# Mutations in a minibinder against a cyanobacterial DUF1830 protein

The site on this DUF1830 domain-containing protein from Cyanobacteriota poses a mixed chemical problem. A strand edge offers backbone hydrogen bonds, while the surface around it combines aliphatic, aromatic, polar and acidic side chains. A 63-residue minibinder must cover the nonpolar groups without leaving polar ones buried and unpaired.

Target sequence: MLKVTYLESGLYLESLQETIEDWIALRVLLALRLGQRLVVERSTASLLLPIDLVKTAGLEAMTRHEEAVTITVCDANDCEVCLQGSWISSSTDETEGVFIAALNPAIEQVLLKLWQTSQAKASSIWR

Starting binder: MKRFRIFAVFDKDPNSPPLSKQAIYDVEDQKAVRKLAREIRDELEAQGYNVIIMINELPEEEQ

Predicted structure:
Amino acid sequence: MLKVTYLESGLYLESLQETIEDWIALRVLLALRLGQRLVVERSTASLLLPIDLVKTAGLEAMTRHEEAVTITVCDANDCEVCLQGSWISSSTDETEGVFIAALNPAIEQVLLKLWQTSQAKASSIWR
Amino acid sequence: MKRFRIFAVFDKDPNSPPLSKQAIYDVEDQKAVRKLAREIRDELEAQGYNVIIMINELPEEEQ
Repeated sequence: MLKVTYLESGLYLESLQETIEDWIALRVLLALRLGQRLVVERSTASLLLPIDLVKTAGLEAMTRHEEAVTITVCDANDCEVCLQGSWISSSTDETEGVFIAALNPAIEQVLLKLWQTSQAKASSIWR
Repeated sequence: MKRFRIFAVFDKDPNSPPLSKQAIYDVEDQKAVRKLAREIRDELEAQGYNVIIMINELPEEEQ
């Protein structure tokens, strides 16, 4: 599954081997043990990416039959890559939480690399 | 009105850690938040940053 962690310190993307069901079950058990309230809701997370980066990664072809991923061209230079998933939080703090989505693992790796490429800039991971 | 988070990650120097900022906006729909996100990115890019934006629809607040 793809996991996006939203913290005040930053935004972190991971690809995990766990299923969404197993991950949620563990989080529920942890929340009960800690006396925390867990909120789970359907949600979306969208990446606004340069269209040439999305094209170079071949993401449109990979996601053609992936219902959880929608790619929308926003203008001549940009795409929105929208992911369907779940929002998970343990408080009313709107600035922190976790978004999770069950995507094809190949798509998850491409999204991680696109995210890392945008941050690193020196890496040519698409060679 | 709907509630969205816009999360921007940006940098200029590949040898430095990227910077981030986030804020929550009450806007009419996805189209409105996308316009705000592009404006934020354009402003940061005008300052010389490379920018990636993530948009996240938030649950409605309980009264």

All structures and binding outcomes here are computed predictions, not measurements. Each trial mutates the baseline, meaning the best binder so far, and its mutations are carried forward only where stated. Residues belong to the binder unless identified as the target's.

Trial 1. Arg41 to Tyr and Ile53 to Glu replace, respectively, a salt bridge partner of target Asp78 and a strand residue that pairs with and rests against target Leu48. The modelled interface is plausibly less stable. No reliable bound arrangement emerges, so the lost charge pair and nonpolar side chain are only possible causes.

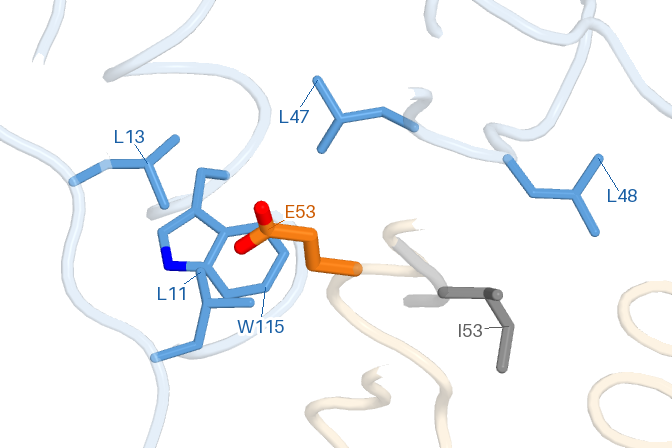
Ile53 to Glu, overlaid on the baseline pose, with the old side chain gray, the new one orange and target residues, including Leu47 and Leu48, blue. Each close-up shows one of several predicted models, with close polar atoms joined by dashes; the text counts only contacts that most of the models share.

Trial 2. Asn50 to His and Ile52 to Leu alter the third strand, where Asn50 meets target Lys121 and Ile52 meets target Leu49, Trp115 and Ser118. Interaction is predicted to be strongly favoured, and both mutations enter the baseline. Leu52 keeps target Trp115 and Ser118, His50 has no lasting partner, and Pro59 reaches target Val39. These contacts do not explain so large a gain.

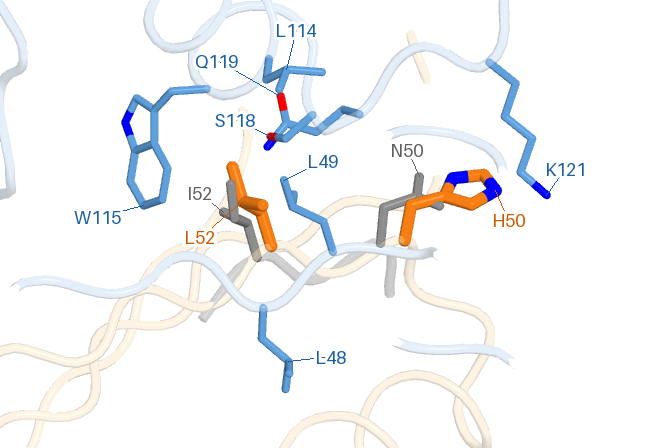
Ile52 to Leu and Asn50 to His, near target Trp115, Ser118 and Lys121.

Trial 3. Leu52 to Arg, Asn56 to Gln and Glu61 to Leu come together. Leu52 touches target Trp115 and Ser118, Asn56 contacts target Tyr6, Trp87 and the Thr44 backbone, and Glu61 grazes target Glu94. In predicted binding this is an improvement, and all three are kept. Arg52 retains the packing and, along with Asp11, hydrogen-bonds to target Gln119. This may outweigh losses such as the bond from position 56 to target Thr44.

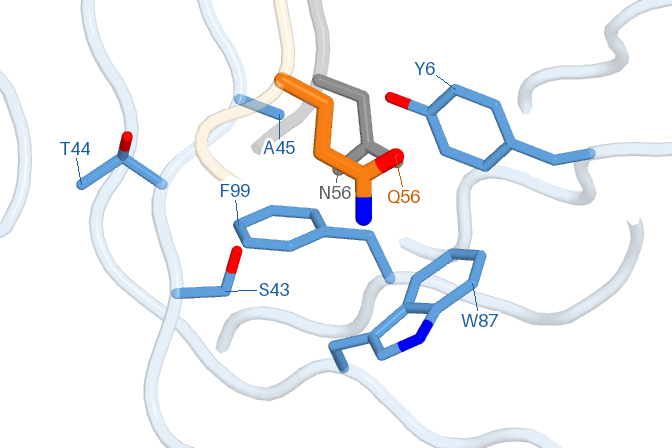
Asn56 to Gln, near target Tyr6, Thr44 and Trp87.

Trial 4. Arg3 to Asn and Ile53 to Glu change residues that form a salt bridge with target Glu94 and cover target Leu48, respectively. Against the baseline, the pair confers greatly diminished predicted binding. Asn3 finds no stable partner, while Glu53 keeps its backbone pairing and packing. Both the missing salt bridge and a carboxylate set against leucine could be costly.

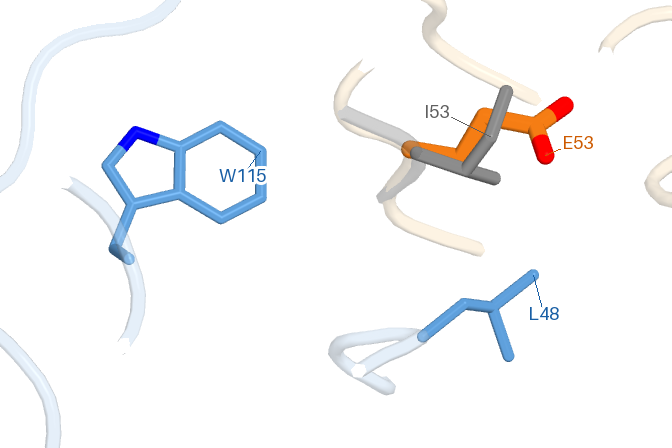
Ile53 to Glu, beside target Leu48 and Trp115.

Trial 5. Phe7 to Ile, Arg38 to Phe and Arg52 to Leu span the interface. Phe7 covers target Tyr6, Gly10 and Leu11, Arg38 pairs with target Asp75, and Arg52 bonds to target Gln119. The computed interface is plausibly less stable. Phe38 gains packing, including on target Leu48, but Ile7 misses target Gly10, and the salt bridge and both hydrogen bonds to target Gln119 disappear. The added packing apparently cannot compensate.

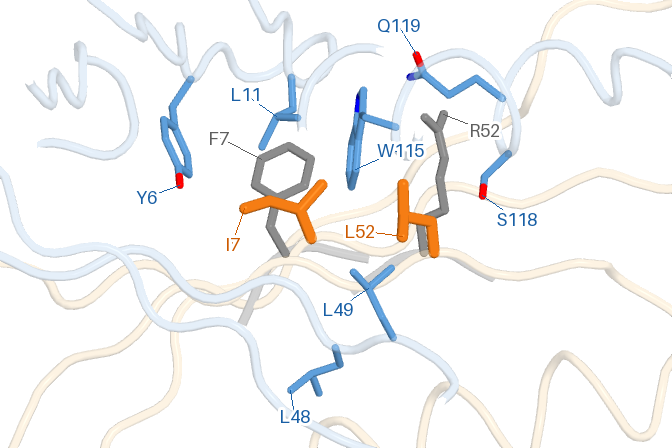
Arg52 to Leu and Phe7 to Ile, with target Tyr6, Leu11, Trp115 and Gln119.

Trial 6. Gln30 to His and Arg52 to Trp replace hydrogen-bond partners of target Glu80 and Gln119, respectively. Interaction is expected to be strongly disfavoured. His30 keeps its bond and Trp52 finds the target Ser118 backbone, but neither Trp52 nor Met54 now rests on target Trp115, and Asp11 loses its bond to target Gln119. The bulky indole may disturb neighbouring packing.

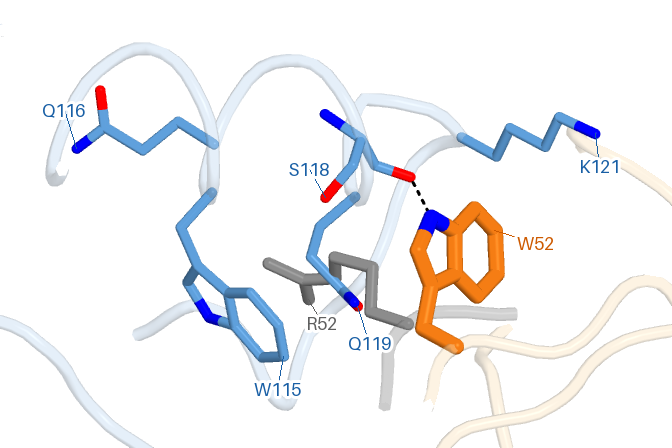
Arg52 to Trp, near target Trp115, Ser118 and Gln119.

Trial 7. Gln30 to His, at the contact with target Glu80, now accompanies Ile53 to Trp, over target Leu48. Predicted binding takes a large step backward. The binder cannot be placed with confidence, perhaps because tryptophan is too large to fit beside the paired strands.

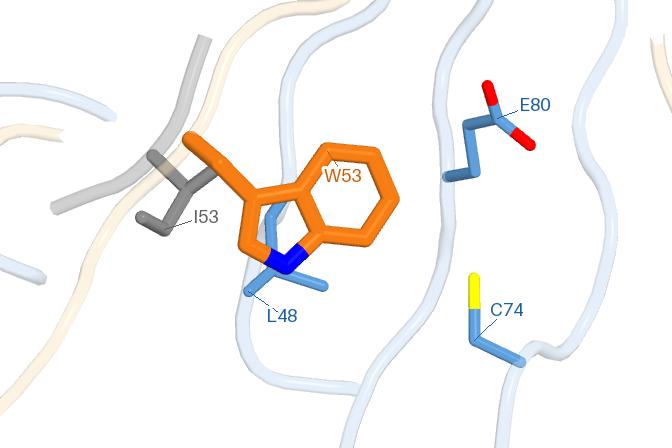
Ile53 to Trp, with target Leu48, Cys74 and Glu80.

Trial 8. Arg5 to Met changes a residue lying against target Tyr6 and bonded to the target Glu94 backbone, while Ser20 to Val changes one that only brushes target Glu8, Ser9 and Gly10. Together they confer greatly improved predicted binding and join the baseline. Met5 lies against target Tyr6 and Thr95, Gln22 and Ile24 also reach that threonine, and Val20 stays peripheral. An uncharged, flexible side chain at position 5 may let the sheet settle closer.

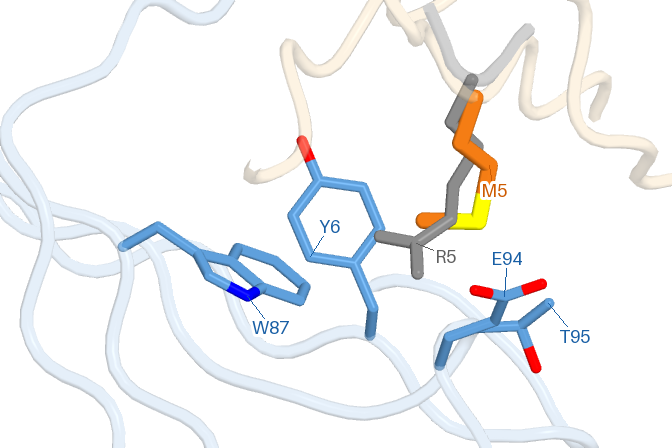
Arg5 to Met, near target Tyr6, Glu94 and Thr95.

Trial 9. Arg52 to Tyr alters the contact with target Trp115 and Gln119, and Pro59 to Tyr that with target Glu41 and Trp87. The modelled interface is plausibly much less stable. Tyr52 meets target Trp115 and Ser118, but both bonds to target Gln119 vanish, and Tyr59 trades target Trp87 for Val39. Either loss could contribute.

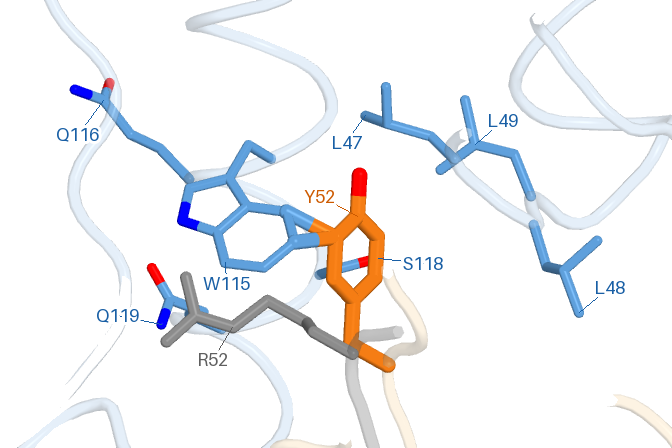
Arg52 to Tyr, near target Trp115, Ser118 and Gln119.

Trial 10. Phe7 to Tyr adds a hydroxyl to the ring over target Tyr6, Gly10 and Leu11, and Arg34 to Tyr replaces a salt bridge partner of target Glu80. Predicted interaction is essentially unaffected, and the baseline stands. Tyr7 bonds to the backbone of target Leu7 and Gly10, and Tyr34 to target Asp75. These gains may offset the salt bridges lost at position 34 and at Arg38.

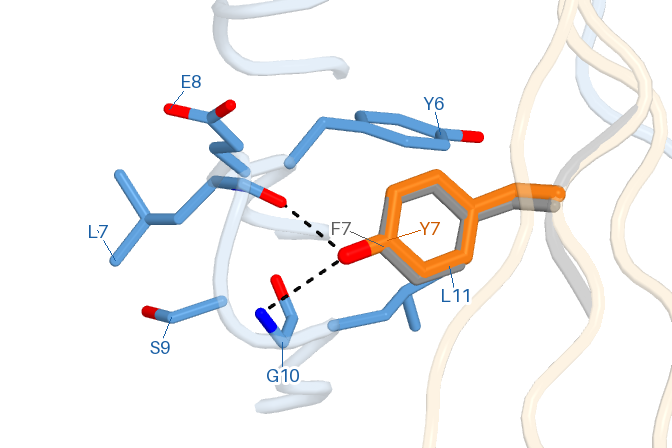
Phe7 to Tyr, beside target Tyr6, Leu7, Gly10 and Leu11.

Trial 11. Met5 to Arg and Arg52 to Ile restore starting residues, where Met5 touches target Tyr6 and Thr95 and Arg52 touches target Trp115 and Gln119. For computed binding this is a large step backward. Arg5 regains the target Glu94 backbone, but it and Gln22 leave target Thr95. Ile52 packs against the target helix while both bonds to target Gln119 are lost, so both regions probably suffer.

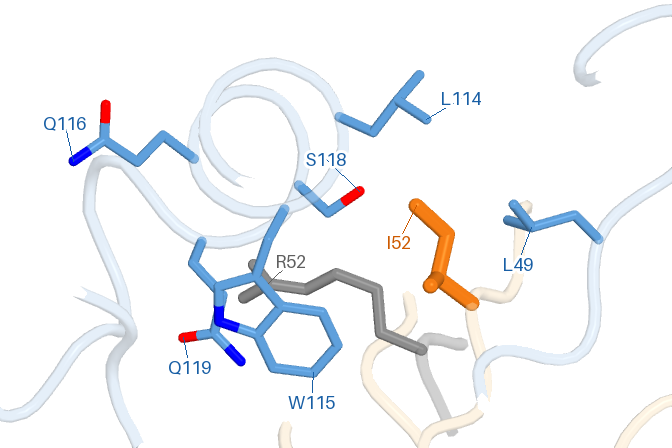
Arg52 to Ile, near target Trp115, Ser118 and Gln119.

Trial 12. Phe4 to Tyr and His50 to Ser, at residues that merely skim the target, accompany Arg52 to Ile at the contact with target Trp115 and Gln119. The set confers diminished predicted binding. Positions 4 and 50 remain marginal. Ile52 touches target Gln119, but neither it nor Asp11 hydrogen-bonds there, suggesting that packing alone is a poor substitute.

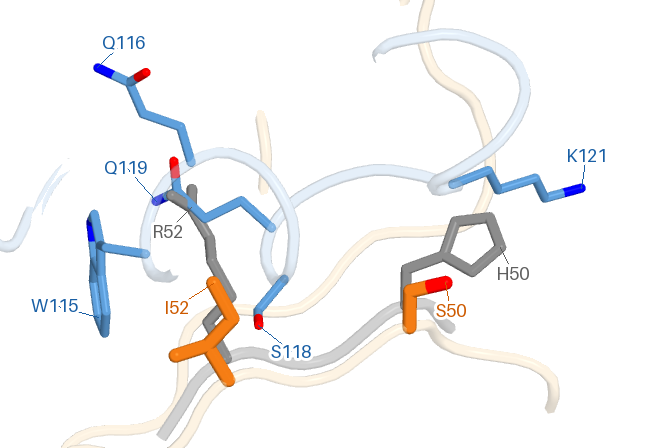
Arg52 to Ile and His50 to Ser, with target Trp115, Gln119 and Lys121.

Trial 13. Phe4 to Leu comes with Gln56 to Ile. Phe4 grazes target Thr44, whereas Gln56 now hydrogen-bonds to target Tyr6, Ser43 and Thr44 amid aromatic rings. The computed interface is plausibly less stable. Leu4 has no persistent contact, and Ile56 sits against target Tyr6, Ala45 and Trp87. Losing the amide's hydrogen bonds is a likely cost, though Gln30 also loses its own.

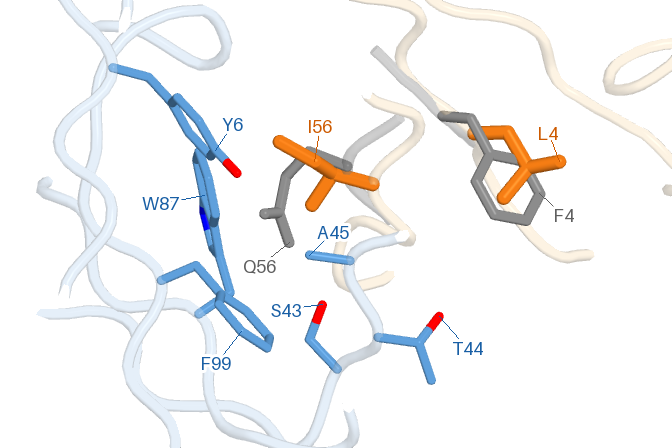
Gln56 to Ile and Phe4 to Leu, with target Tyr6, Ser43, Thr44 and Trp87.

Trial 14. Ile53 to Arg, Gln56 to Met and Leu58 to Ile change the packing on target Leu48, the hydrogen bonds around target Ser43 and a contact with target Trp87, respectively. Interaction is predicted to be strongly disfavoured. No trustworthy complex is obtained, although the result fits a preference for a compact nonpolar residue at 53 and an amide at 56.

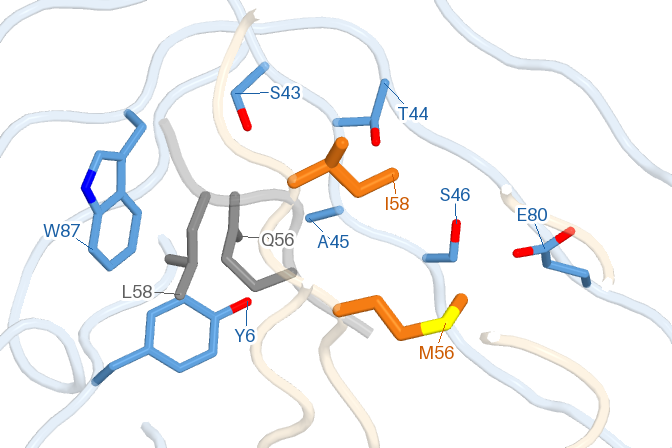
Gln56 to Met and Leu58 to Ile, overlaid on the baseline pose near target Tyr6, Ser43 and Trp87.

Trial 15. Ala37 to Val enlarges a residue just within reach of target Leu48, and Met54 to Arg replaces one nestled among target Val4, Tyr6, Leu11, Leu13, Leu47 and Trp115. Expected binding falls far behind the baseline. The bound geometry is uncertain, but a charge in this hydrophobic cluster is the likelier cause.

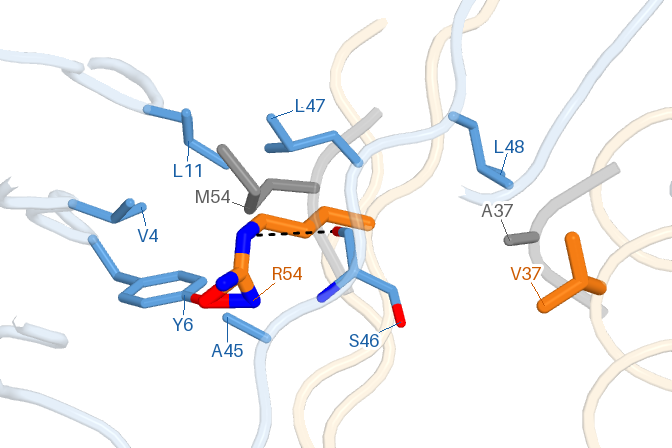
Met54 to Arg and Ala37 to Val, with target Val4, Tyr6, Leu11, Leu47 and Leu48.

Trial 16. Phe7 to Ile, Gln56 to His and Glu57 to Tyr replace the ring over target Gly10 and Leu11 and the side chains bonded around target Ser43 and Thr44. They confer diminished predicted binding. Ile7 retains only target Tyr6, His56 loses the bonds to target Tyr6 and Ser43, and Tyr57 bonds only through its backbone. Intact strand pairing apparently cannot make up for these side-chain losses.

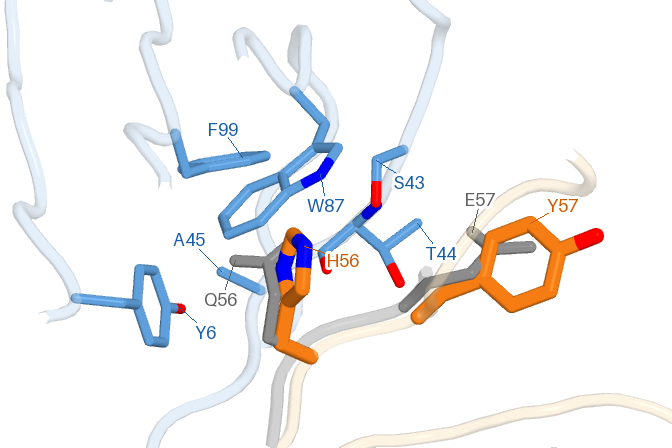
Gln56 to His and Glu57 to Tyr, near target Tyr6, Ser43 and Thr44.

The best design overall comes from trial 8 and is predicted to bind far better than the start. It carries Arg5 to Met, Ser20 to Val, Asn50 to His, Ile52 to Arg, Asn56 to Gln and Glu61 to Leu.

Final binder: MKRFMIFAVFDKDPNSPPLVKQAIYDVEDQKAVRKLAREIRDELEAQGYHVRIMIQELPELEQ

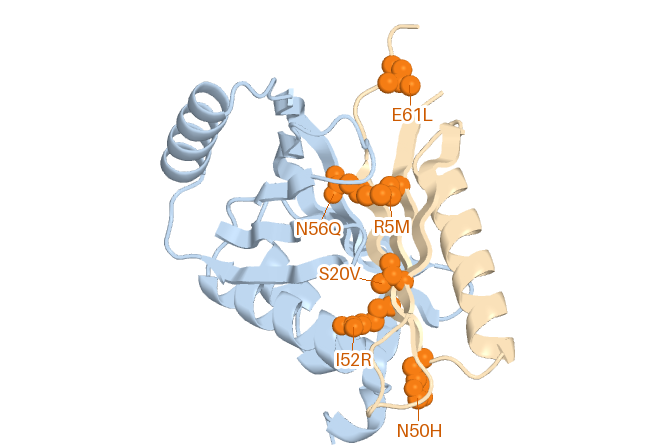
The final complex, with the target pale blue, the binder pale orange and side chains that differ from the start as orange spheres.

Because every trial combines mutations, preferences at single positions are inferences. The predictions favour a binder strand paired with target Thr44, Ser46 and Leu48, bearing a compact nonpolar residue at 53, methionine in the hydrophobic cluster at 54 and an amide at 56. Arginine at 52 suits the target helix, where it and Asp11 bond to target Gln119. On the first strand, they favour methionine at 5 and phenylalanine or tyrosine at 7. Arginines at 3, 34, 38 and 41 complement the target's acids, although tyrosine appears tolerated at 34. The predictions argue against charge or great bulk at 53, charge at 54, and exchanging the hydrogen bonds at 52 and 56 for packing alone.